Substitutions in a nanobody against ATP phosphoribosyltransferase

The surface covered by this nanobody, on ATP phosphoribosyltransferase from Dikarya, consisted of helices and neighboring loops. The helices presented lysines, an arginine, an aspartate and several neutral polar side chains near a hydrophobic valine, while the loops offered histidine, proline, tyrosine and glutamate. All structures and binding effects described here were predicted by computation, and none was measured in a laboratory.

Target sequence: MSYKLIFYCPIKNTSNVLRGIFDKTTAGGIGNYTECYFKTKGVGSFKPSSEANPHIGEANKAEYVEEDKVELLTGGVDNTKKTVEVLKSVHPYEEVAYEVYRIEDF

Starting nanobody sequence: QVQLVETGGGLVQAGGSLRLSCATSGFEVQYFITGWYRQAPGKERELVASIYNEDNIEYADSVKGRFTISRDNAKNTISLEMNSLKPDDTAVYYCNIEKDPGGRGDNWGQGTQVTVSS

Predicted complex (target, then binder):
């Protein structure tokens, strides 16, 4: 059973985040290859609510950040849970944008 | 909780050397962008040196060739070796682990005073 993990982070942080994931997990394995991933450069957007204590920008003002959308495969449920845990521990954001999809075996 | 403690400042004569140390906890420094900043009286805080990763280190032009930033991943510390110090280097020096917005505020500690006499 395999999953696809997709996460977003500022482009300046991508290599560090991936290094943490690969140092601590087996995520990104495809056959005899390790540390496999794909990334797409884009622009992330967010607007801190009036409840936020923004580090950058001001509450209720949209902010834009150059980000990578990073995709990689994970193994079973436990491997995926560990990978998400590691992602959160090395990601610069306190609230991490990520998604997990189950992969069918056709 | 992230904590940062700067040490190693002091009074030194021009041309002298100092080594600053930053003890960190709450994060593994090797996976984050880390750096040293300084603030002189009446001036804005400025970047002195930054480690993006093992292969990408940035220095302010005013310190390039004189200062060396490094980190010890096992001890979770960031260091700044300062050589050929000038009176213009007099400032409070701060370390920081760059954390982006997401509900987290910056926590600048007290820093460590470096005073360079002529």
């Amino acid at each position: 059973m395999s999953y696809k993990l997709i996460f977003y982070c500022p482009i300046k942080n991508t290599s560090n985040v991936l290094r943490g994931i690969f140092d601590k997990t087996t995520a990104g394995g495809i056959g005899n290859y390790t540390e496999c991933y794909f990334k797409t450069k884009g622009v992330g957007s967010f607007k801190p609510s009036s409840e936020a204590n923004p580090h950058i920008g001001e509450a209720n003002k949209a902010e834009y950040v150059e980000e990578d959308k990073v995709e990689l495969l994970t193994g079973g449920v436990d491997n995926t849970k560990k990978t998400v845990e590691v992602l959160k521990s090395v990601h610069p954001y306190e609230e991490v944008a990520y998604e997990v999809y189950r992969i069918e075996d056709f | 909780q992230v904590q940062l403690v700067e040490t190693g400042g002091g009074l030194v004569q021009a041309g002298g050397s100092l080594r600053l140390s930053c003890a960190t906890s709450g994060f593994e420094v090797q996976y984050f962008i880390t750096g040293w900043y300084r603030q002189a009286p009446g001036k804005e805080r400025e970047l002195v040196a930054s480690i993006y990763n093992e292969d990408n280190i940035e220095y302010a032009d005013s310190v390039k060739g004189r200062f060396t930033i490094s980190r010890d991943n096992a001890k979770n510390t960031i260091s700044l070796e300062m050589n050929s110090l000038k009176p213009d280097d007099t400032a409070v020096y701060y370390c920081n682990i760059e954390k982006d917005p997401g509900g987290r505020g910056d926590n600048w500690g007290q820093g460590t005073q470096v005073t360079v006499s002529s």

Residues were numbered sequentially along each chain, without an antibody numbering scheme. Each round was built on and compared with the baseline, the best design so far.

Round 1 combined E28D+F32L in CDR1, and predicted binding was much weaker. Binder E28 had formed a salt bridge with target K24, which the shorter aspartate hardly reached. Binder F32 had rested against target V90, whereas leucine only grazed target N16. Either loss could have been responsible, and the starting design remained the baseline.

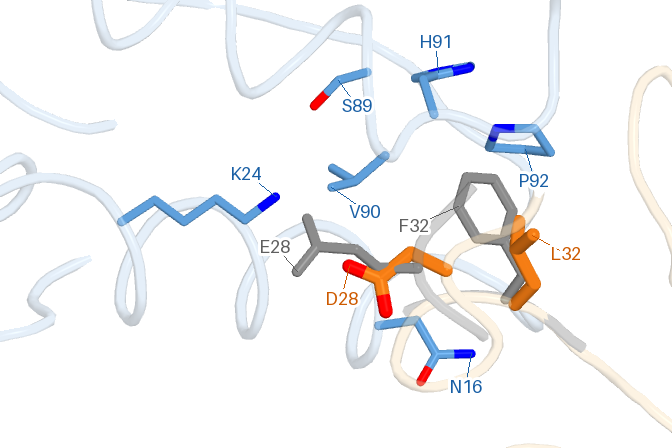
E28D+F32L, with old side chains in gray, new ones in orange, and target residues including N16, K24 and V90 in blue. Each close-up shows one of several predicted models, with close polar atoms joined by dashes; the discussion ignores those that don't recur across predictions.

In round 2, N53D+P101I was predicted to improve binding. In CDR2, binder N53 had only brushed target S15 and N16, while aspartate, a good acceptor, hydrogen-bonded to S15. In CDR3, proline had contacted target F46; isoleucine instead lay against target I56 and Y93 and made a backbone hydrogen bond with target P92, perhaps helped by the amide hydrogen that proline lacks. Neither substitution was tested alone, and both entered the baseline.

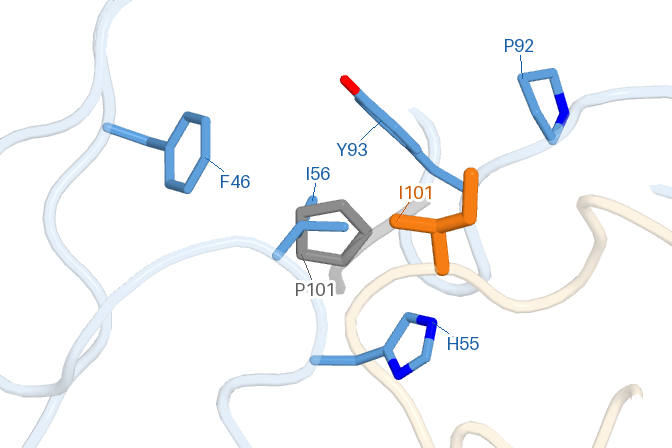
P101I with target F46, H55, I56, P92 and Y93.

Round 3 tested Q30R+K99Y, which left predicted binding essentially unchanged. Tyrosine replaced the lysine's marginal contacts with packing against target P92, Y93 and E94, and binder D100 gained a backbone hydrogen bond with E94. Arginine, replacing a glutamine that skimmed target N16, settled against the similarly charged target R19. Repulsion may have offset the added packing, and neither substitution was kept.

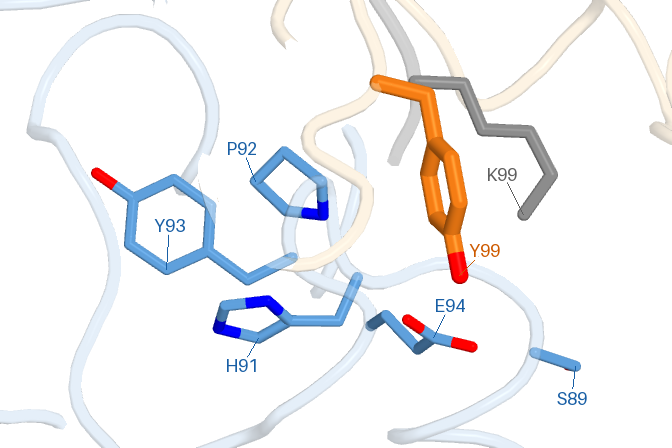
K99Y with target S89, H91, P92, Y93 and E94.

Y31N, in round 4, was strongly disfavored by the calculation. This CDR1 tyrosine had nestled among target R19, G20, D23, K24 and V90 and hydrogen-bonded to D23. With asparagine, the nanobody could not be placed reliably, suggesting that a small polar group could not stand in for the broad ring.

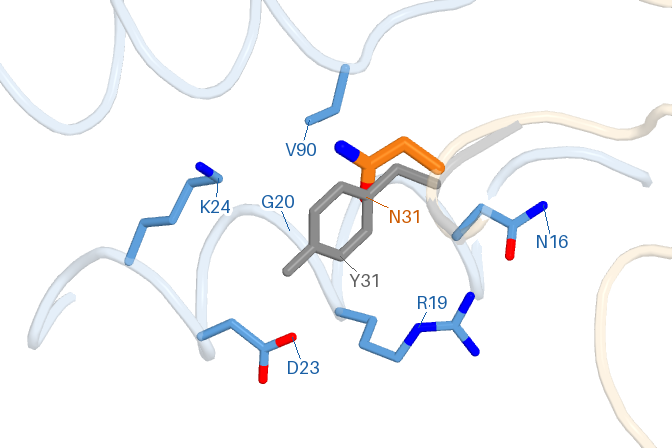
Y31N overlaid on the baseline pose, with target R19, G20, D23, K24 and V90.

Round 5 tried Y31G, and predicted binding was greatly reduced. Glycine offered no side chain to cover the helical surface or reach target D23, and no dependable binding arrangement emerged. The baseline kept its tyrosine.

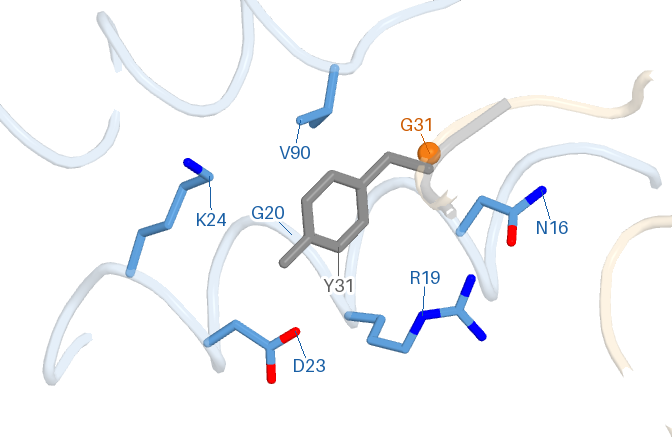
Y31G overlaid on the baseline pose, with target R19, G20, D23, K24 and V90.

Round 6 introduced G103D in CDR3, and predicted binding was stronger. Glycine had lightly touched target N53 and E94, and aspartate made no stable target contact, but binder D100 gained packing against target H55. Replacing a flexible glycine may therefore have acted indirectly, through the shape of the loop. G103D joined the baseline.

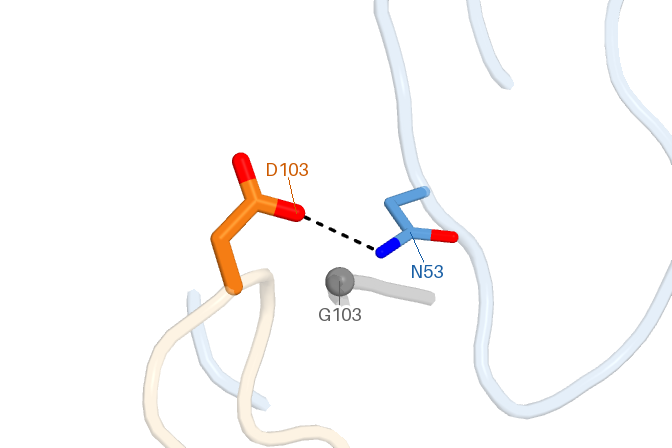
G103D with target N53, the earlier binder overlaid on the new pose.

In round 7, F32Y+Y52G was predicted to impair binding severely. The new tyrosine retained contact with target V90 and added a hydrogen bond to the backbone of target S89. Glycine at binder position 52 lost the packing against target K12 and the backbone hydrogen bond to target N16, although binder D53 picked up such a bond. A poorly accommodated hydroxyl or a looser CDR2 could each have been the cause, and the pair was discarded.

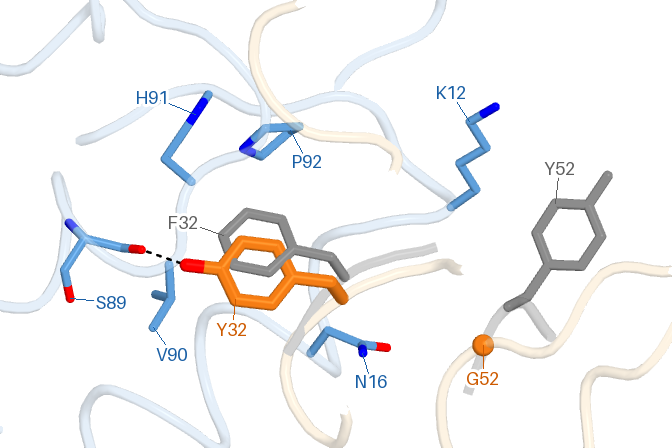
F32Y+Y52G with target K12, N16, S89 and V90.

With Y52V alone, in round 8, predicted binding stayed about the same. Valine gave up the contact with target K12 but preserved the backbone hydrogen bond to target N16. The ring thus appeared dispensable here, though the baseline retained Y52.

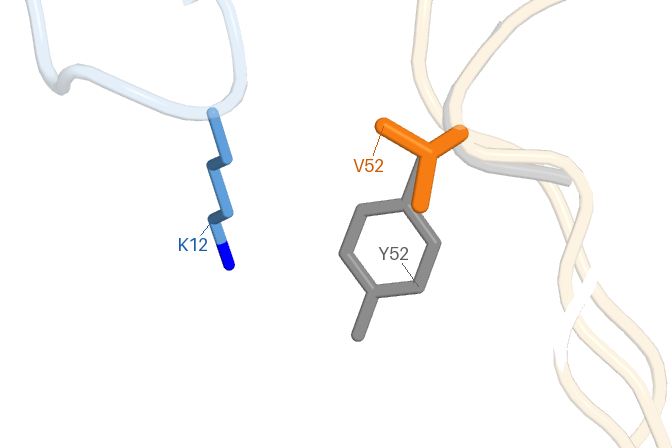
Y52V with target K12.

Round 9 paired Y31T+D103N, which the calculation heavily disfavored. The complex was too uncertain for new contacts to be assigned. Binder D103 had held no steady contact, so losing the tyrosine's packing and its bond to target D23 was the likelier cause, though an effect on CDR3 could not be excluded.

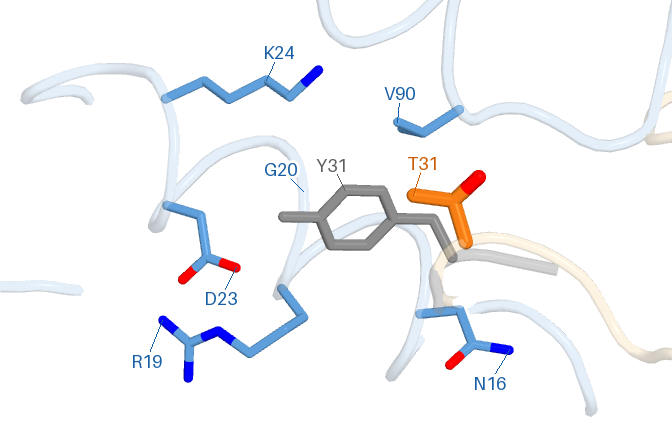
Y31T overlaid on the baseline pose, with target R19, G20, D23, K24 and V90.

D100H, in round 10, reduced predicted binding. In the baseline, this CDR3 aspartate fitted against target H55, Y93 and E94, despite sharing a negative charge with E94, and made a backbone hydrogen bond with target P92. Histidine kept only that bond, suggesting that its ring suited the space less well.

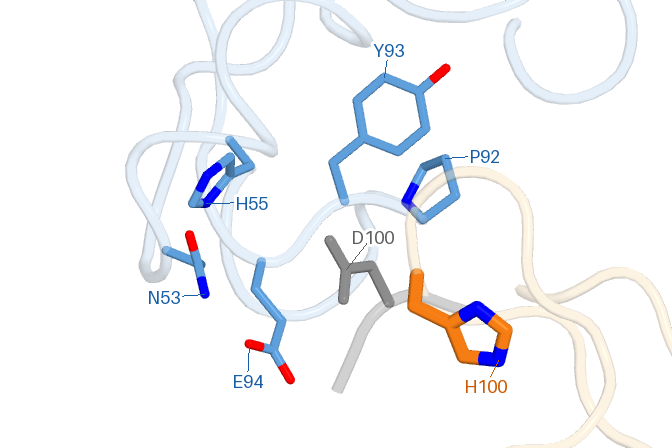
D100H with target H55, P92, Y93 and E94.

Round 11 brought Y31K+E98L, and predicted binding was far weaker. The pair removed both the tyrosine's ring from the helical patch and the charge that let binder E98, in CDR3, form a salt bridge with target K12. No trustworthy pose resulted, and the cost could not be divided between the substitutions.

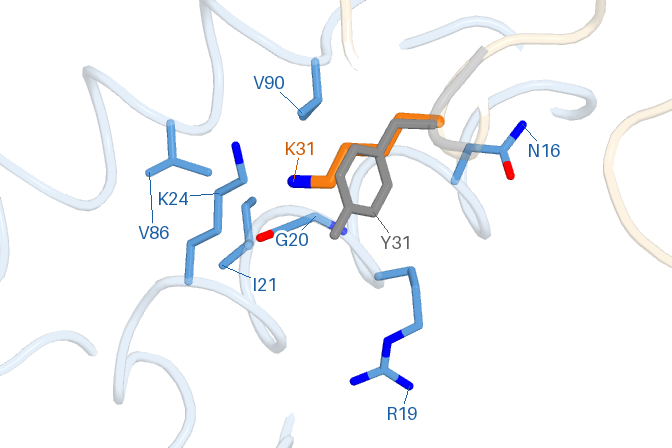
Y31K overlaid on the baseline pose, with target R19, G20, K24 and V90.

In round 12, E98Q was disfavored by the calculation. Glutamine, similar in size but neutral, turned the salt bridge with target K12 into a hydrogen bond. Elsewhere, binder D100 lost its packing against target H55 and Y93, binder I101 gained contacts with target P92 and Y93, and binder D103 approached the like charge of target E94. The charge pair probably helped both to attract the target and to position CDR3, and E98 stayed.

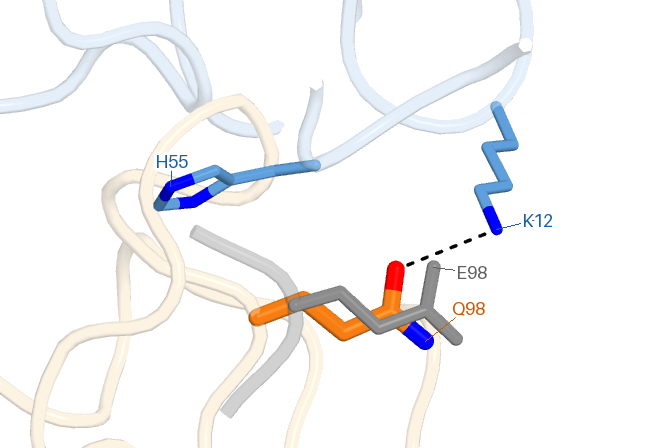
E98Q with target K12 and H55.

Round 13 tested F32G, which sharply reduced predicted binding. Without the phenyl ring that had covered target V90, the nanobody had no convincing placement. This single substitution suggested that the hydrophobic contact was an important support for CDR1.

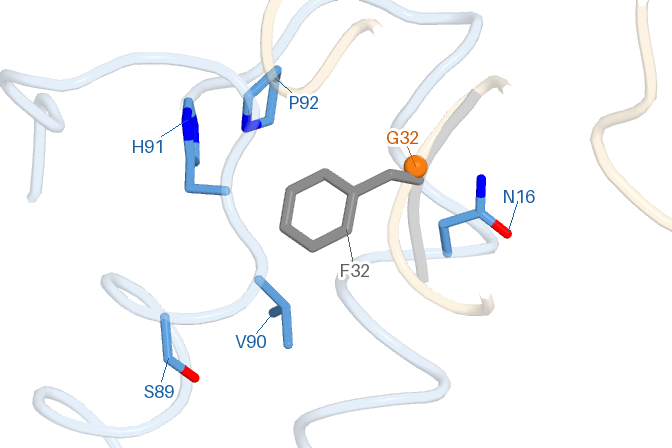
F32G overlaid on the baseline pose, with target S89, V90, H91 and P92.

D100N, in round 14, was predicted to impair binding. Asparagine maintained the backbone bond with target P92 but lost the packing against target H55, Y93 and E94. New contacts from binder K99 to target S89, and from binder I101 to target I56 and P92, did not compensate. Since asparagine resembles aspartate in shape, the charge itself seemed useful.

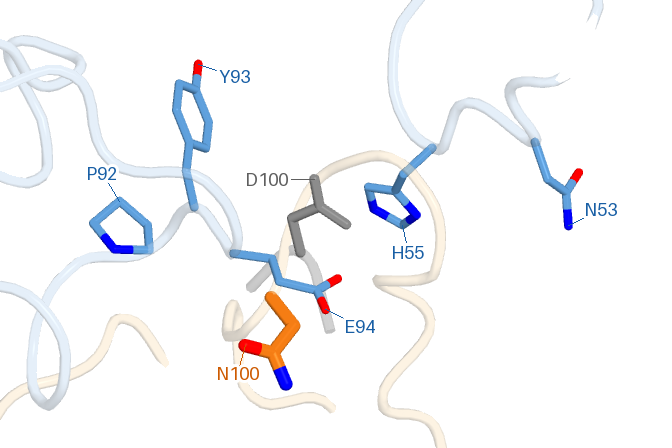
D100N with target H55, P92, Y93 and E94.

For F32K, in round 15, predicted binding was much weaker. Lysine left target V90 and hydrogen-bonded to the backbone of target K88 and H91. The nanobody shifted, gaining contacts with target N16 and P92 while binder Y31 lost its hold on target R19 and D23. Polar bonds were apparently a poor exchange for a ring that kept CDR1 seated.

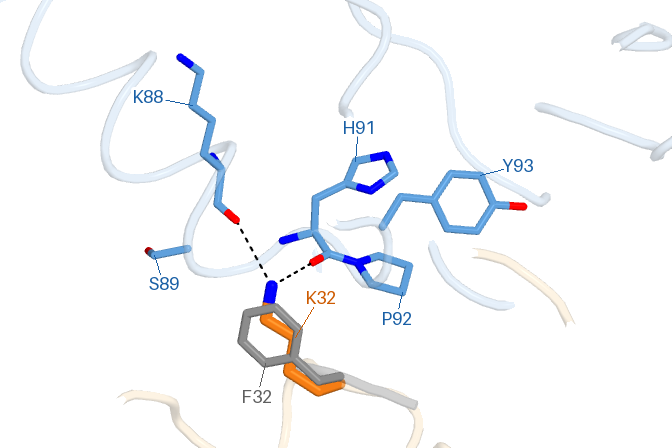
F32K with target K88, S89, H91 and P92, the earlier binder overlaid on the new pose.

Round 16 tried D100R, and the calculation strongly disfavored it. A positive charge might seem a natural partner for target E94, but no salt bridge formed. The binder moved, and of the aspartate's contacts only packing against target Y93 survived. Arginine's length, its charge or both may have been unsuitable.

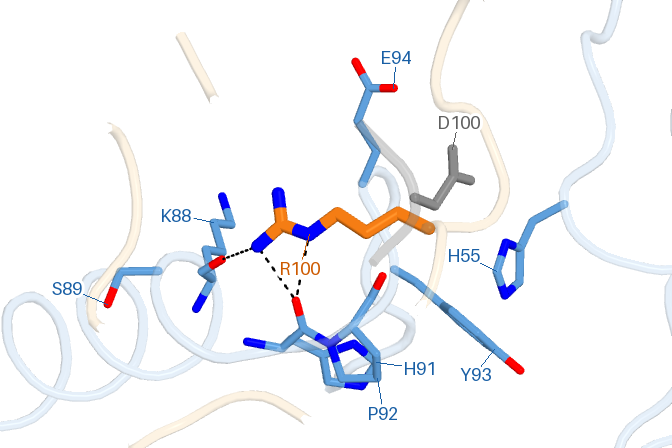
D100R with target H55, K88, P92, Y93 and E94.

In round 17, D100A gave weaker predicted binding. Alanine held no lasting target contact, losing even the backbone bond with target P92. Any relief of repulsion from target E94 appeared to be outweighed by the lost fit, and D100 remained in the baseline.

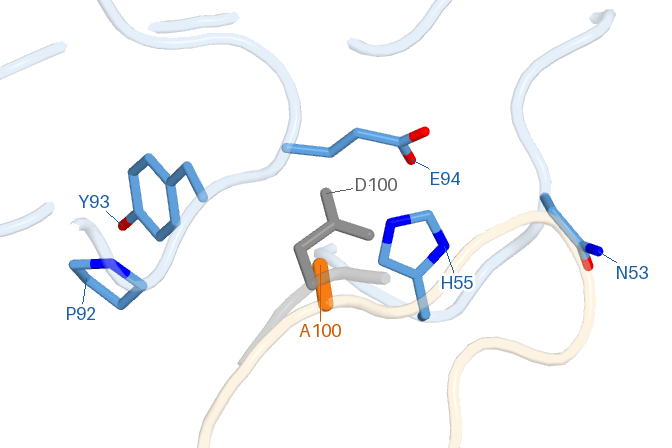
D100A with target H55, P92, Y93 and E94.

Round 18 introduced I101T, and predicted binding was improved. By this stage the isoleucine only grazed target E94, and threonine made no persistent contact, so the contacts did not explain the gain. A smaller, more polar residue may simply have suited this loop position. I101T was carried forward.

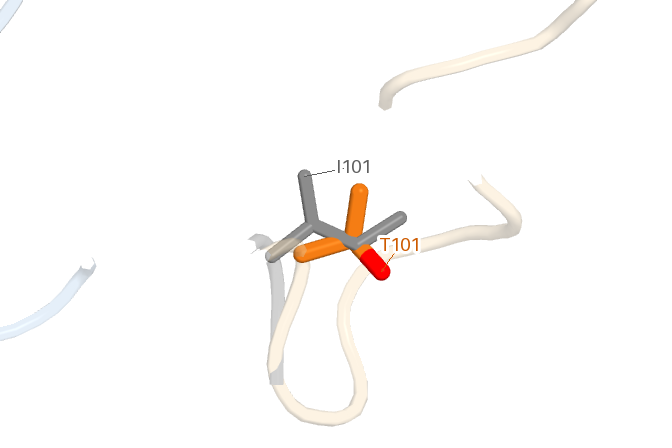
I101T, with no target residue close enough to be drawn.

The best design overall carried N53D+I101T+G103D relative to the baselines in which each arose, or N53D+P101T+G103D relative to the starting nanobody. Its predicted binding was much stronger than at the start, and its interface was modelled with confidence.

Final nanobody sequence: QVQLVETGGGLVQAGGSLRLSCATSGFEVQYFITGWYRQAPGKERELVASIYDEDNIEYADSVKGRFTISRDNAKNTISLEMNSLKPDDTAVYYCNIEKDTGDRGDNWGQGTQVTVSS

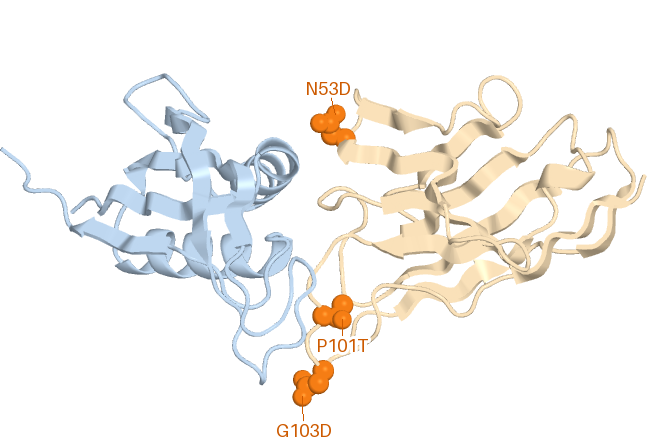
The final complex, with the target in pale blue, the binder in pale orange, and side chains that differ from the start as orange spheres.

Against the target's helices, the predictions favored an aromatic pair in CDR1: binder Y31 spread across target R19, G20, D23, K24 and V90 with a hydrogen bond to D23, and binder F32 against V90. They also favored a negative charge at binder position 98, facing target K12. The salt bridge from binder E28 to target K24 and the hydrogen bond from binder D53 to target S15 belonged to the best design, although neither was tested in isolation. Binder I33 lay against target K12 but was never varied, and binder position 52 tolerated valine with its backbone bond intact.

Against the target's loops, the predictions preferred aspartate at binder position 100, fitted against target H55, Y93 and E94 and bonded through its backbone to target P92. Binder T101 and D103 were favored without steady contacts of their own. The substitutions to avoid were those that removed the CDR1 rings, neutralized binder E98, or replaced binder D100 merely because a like charge lay nearby.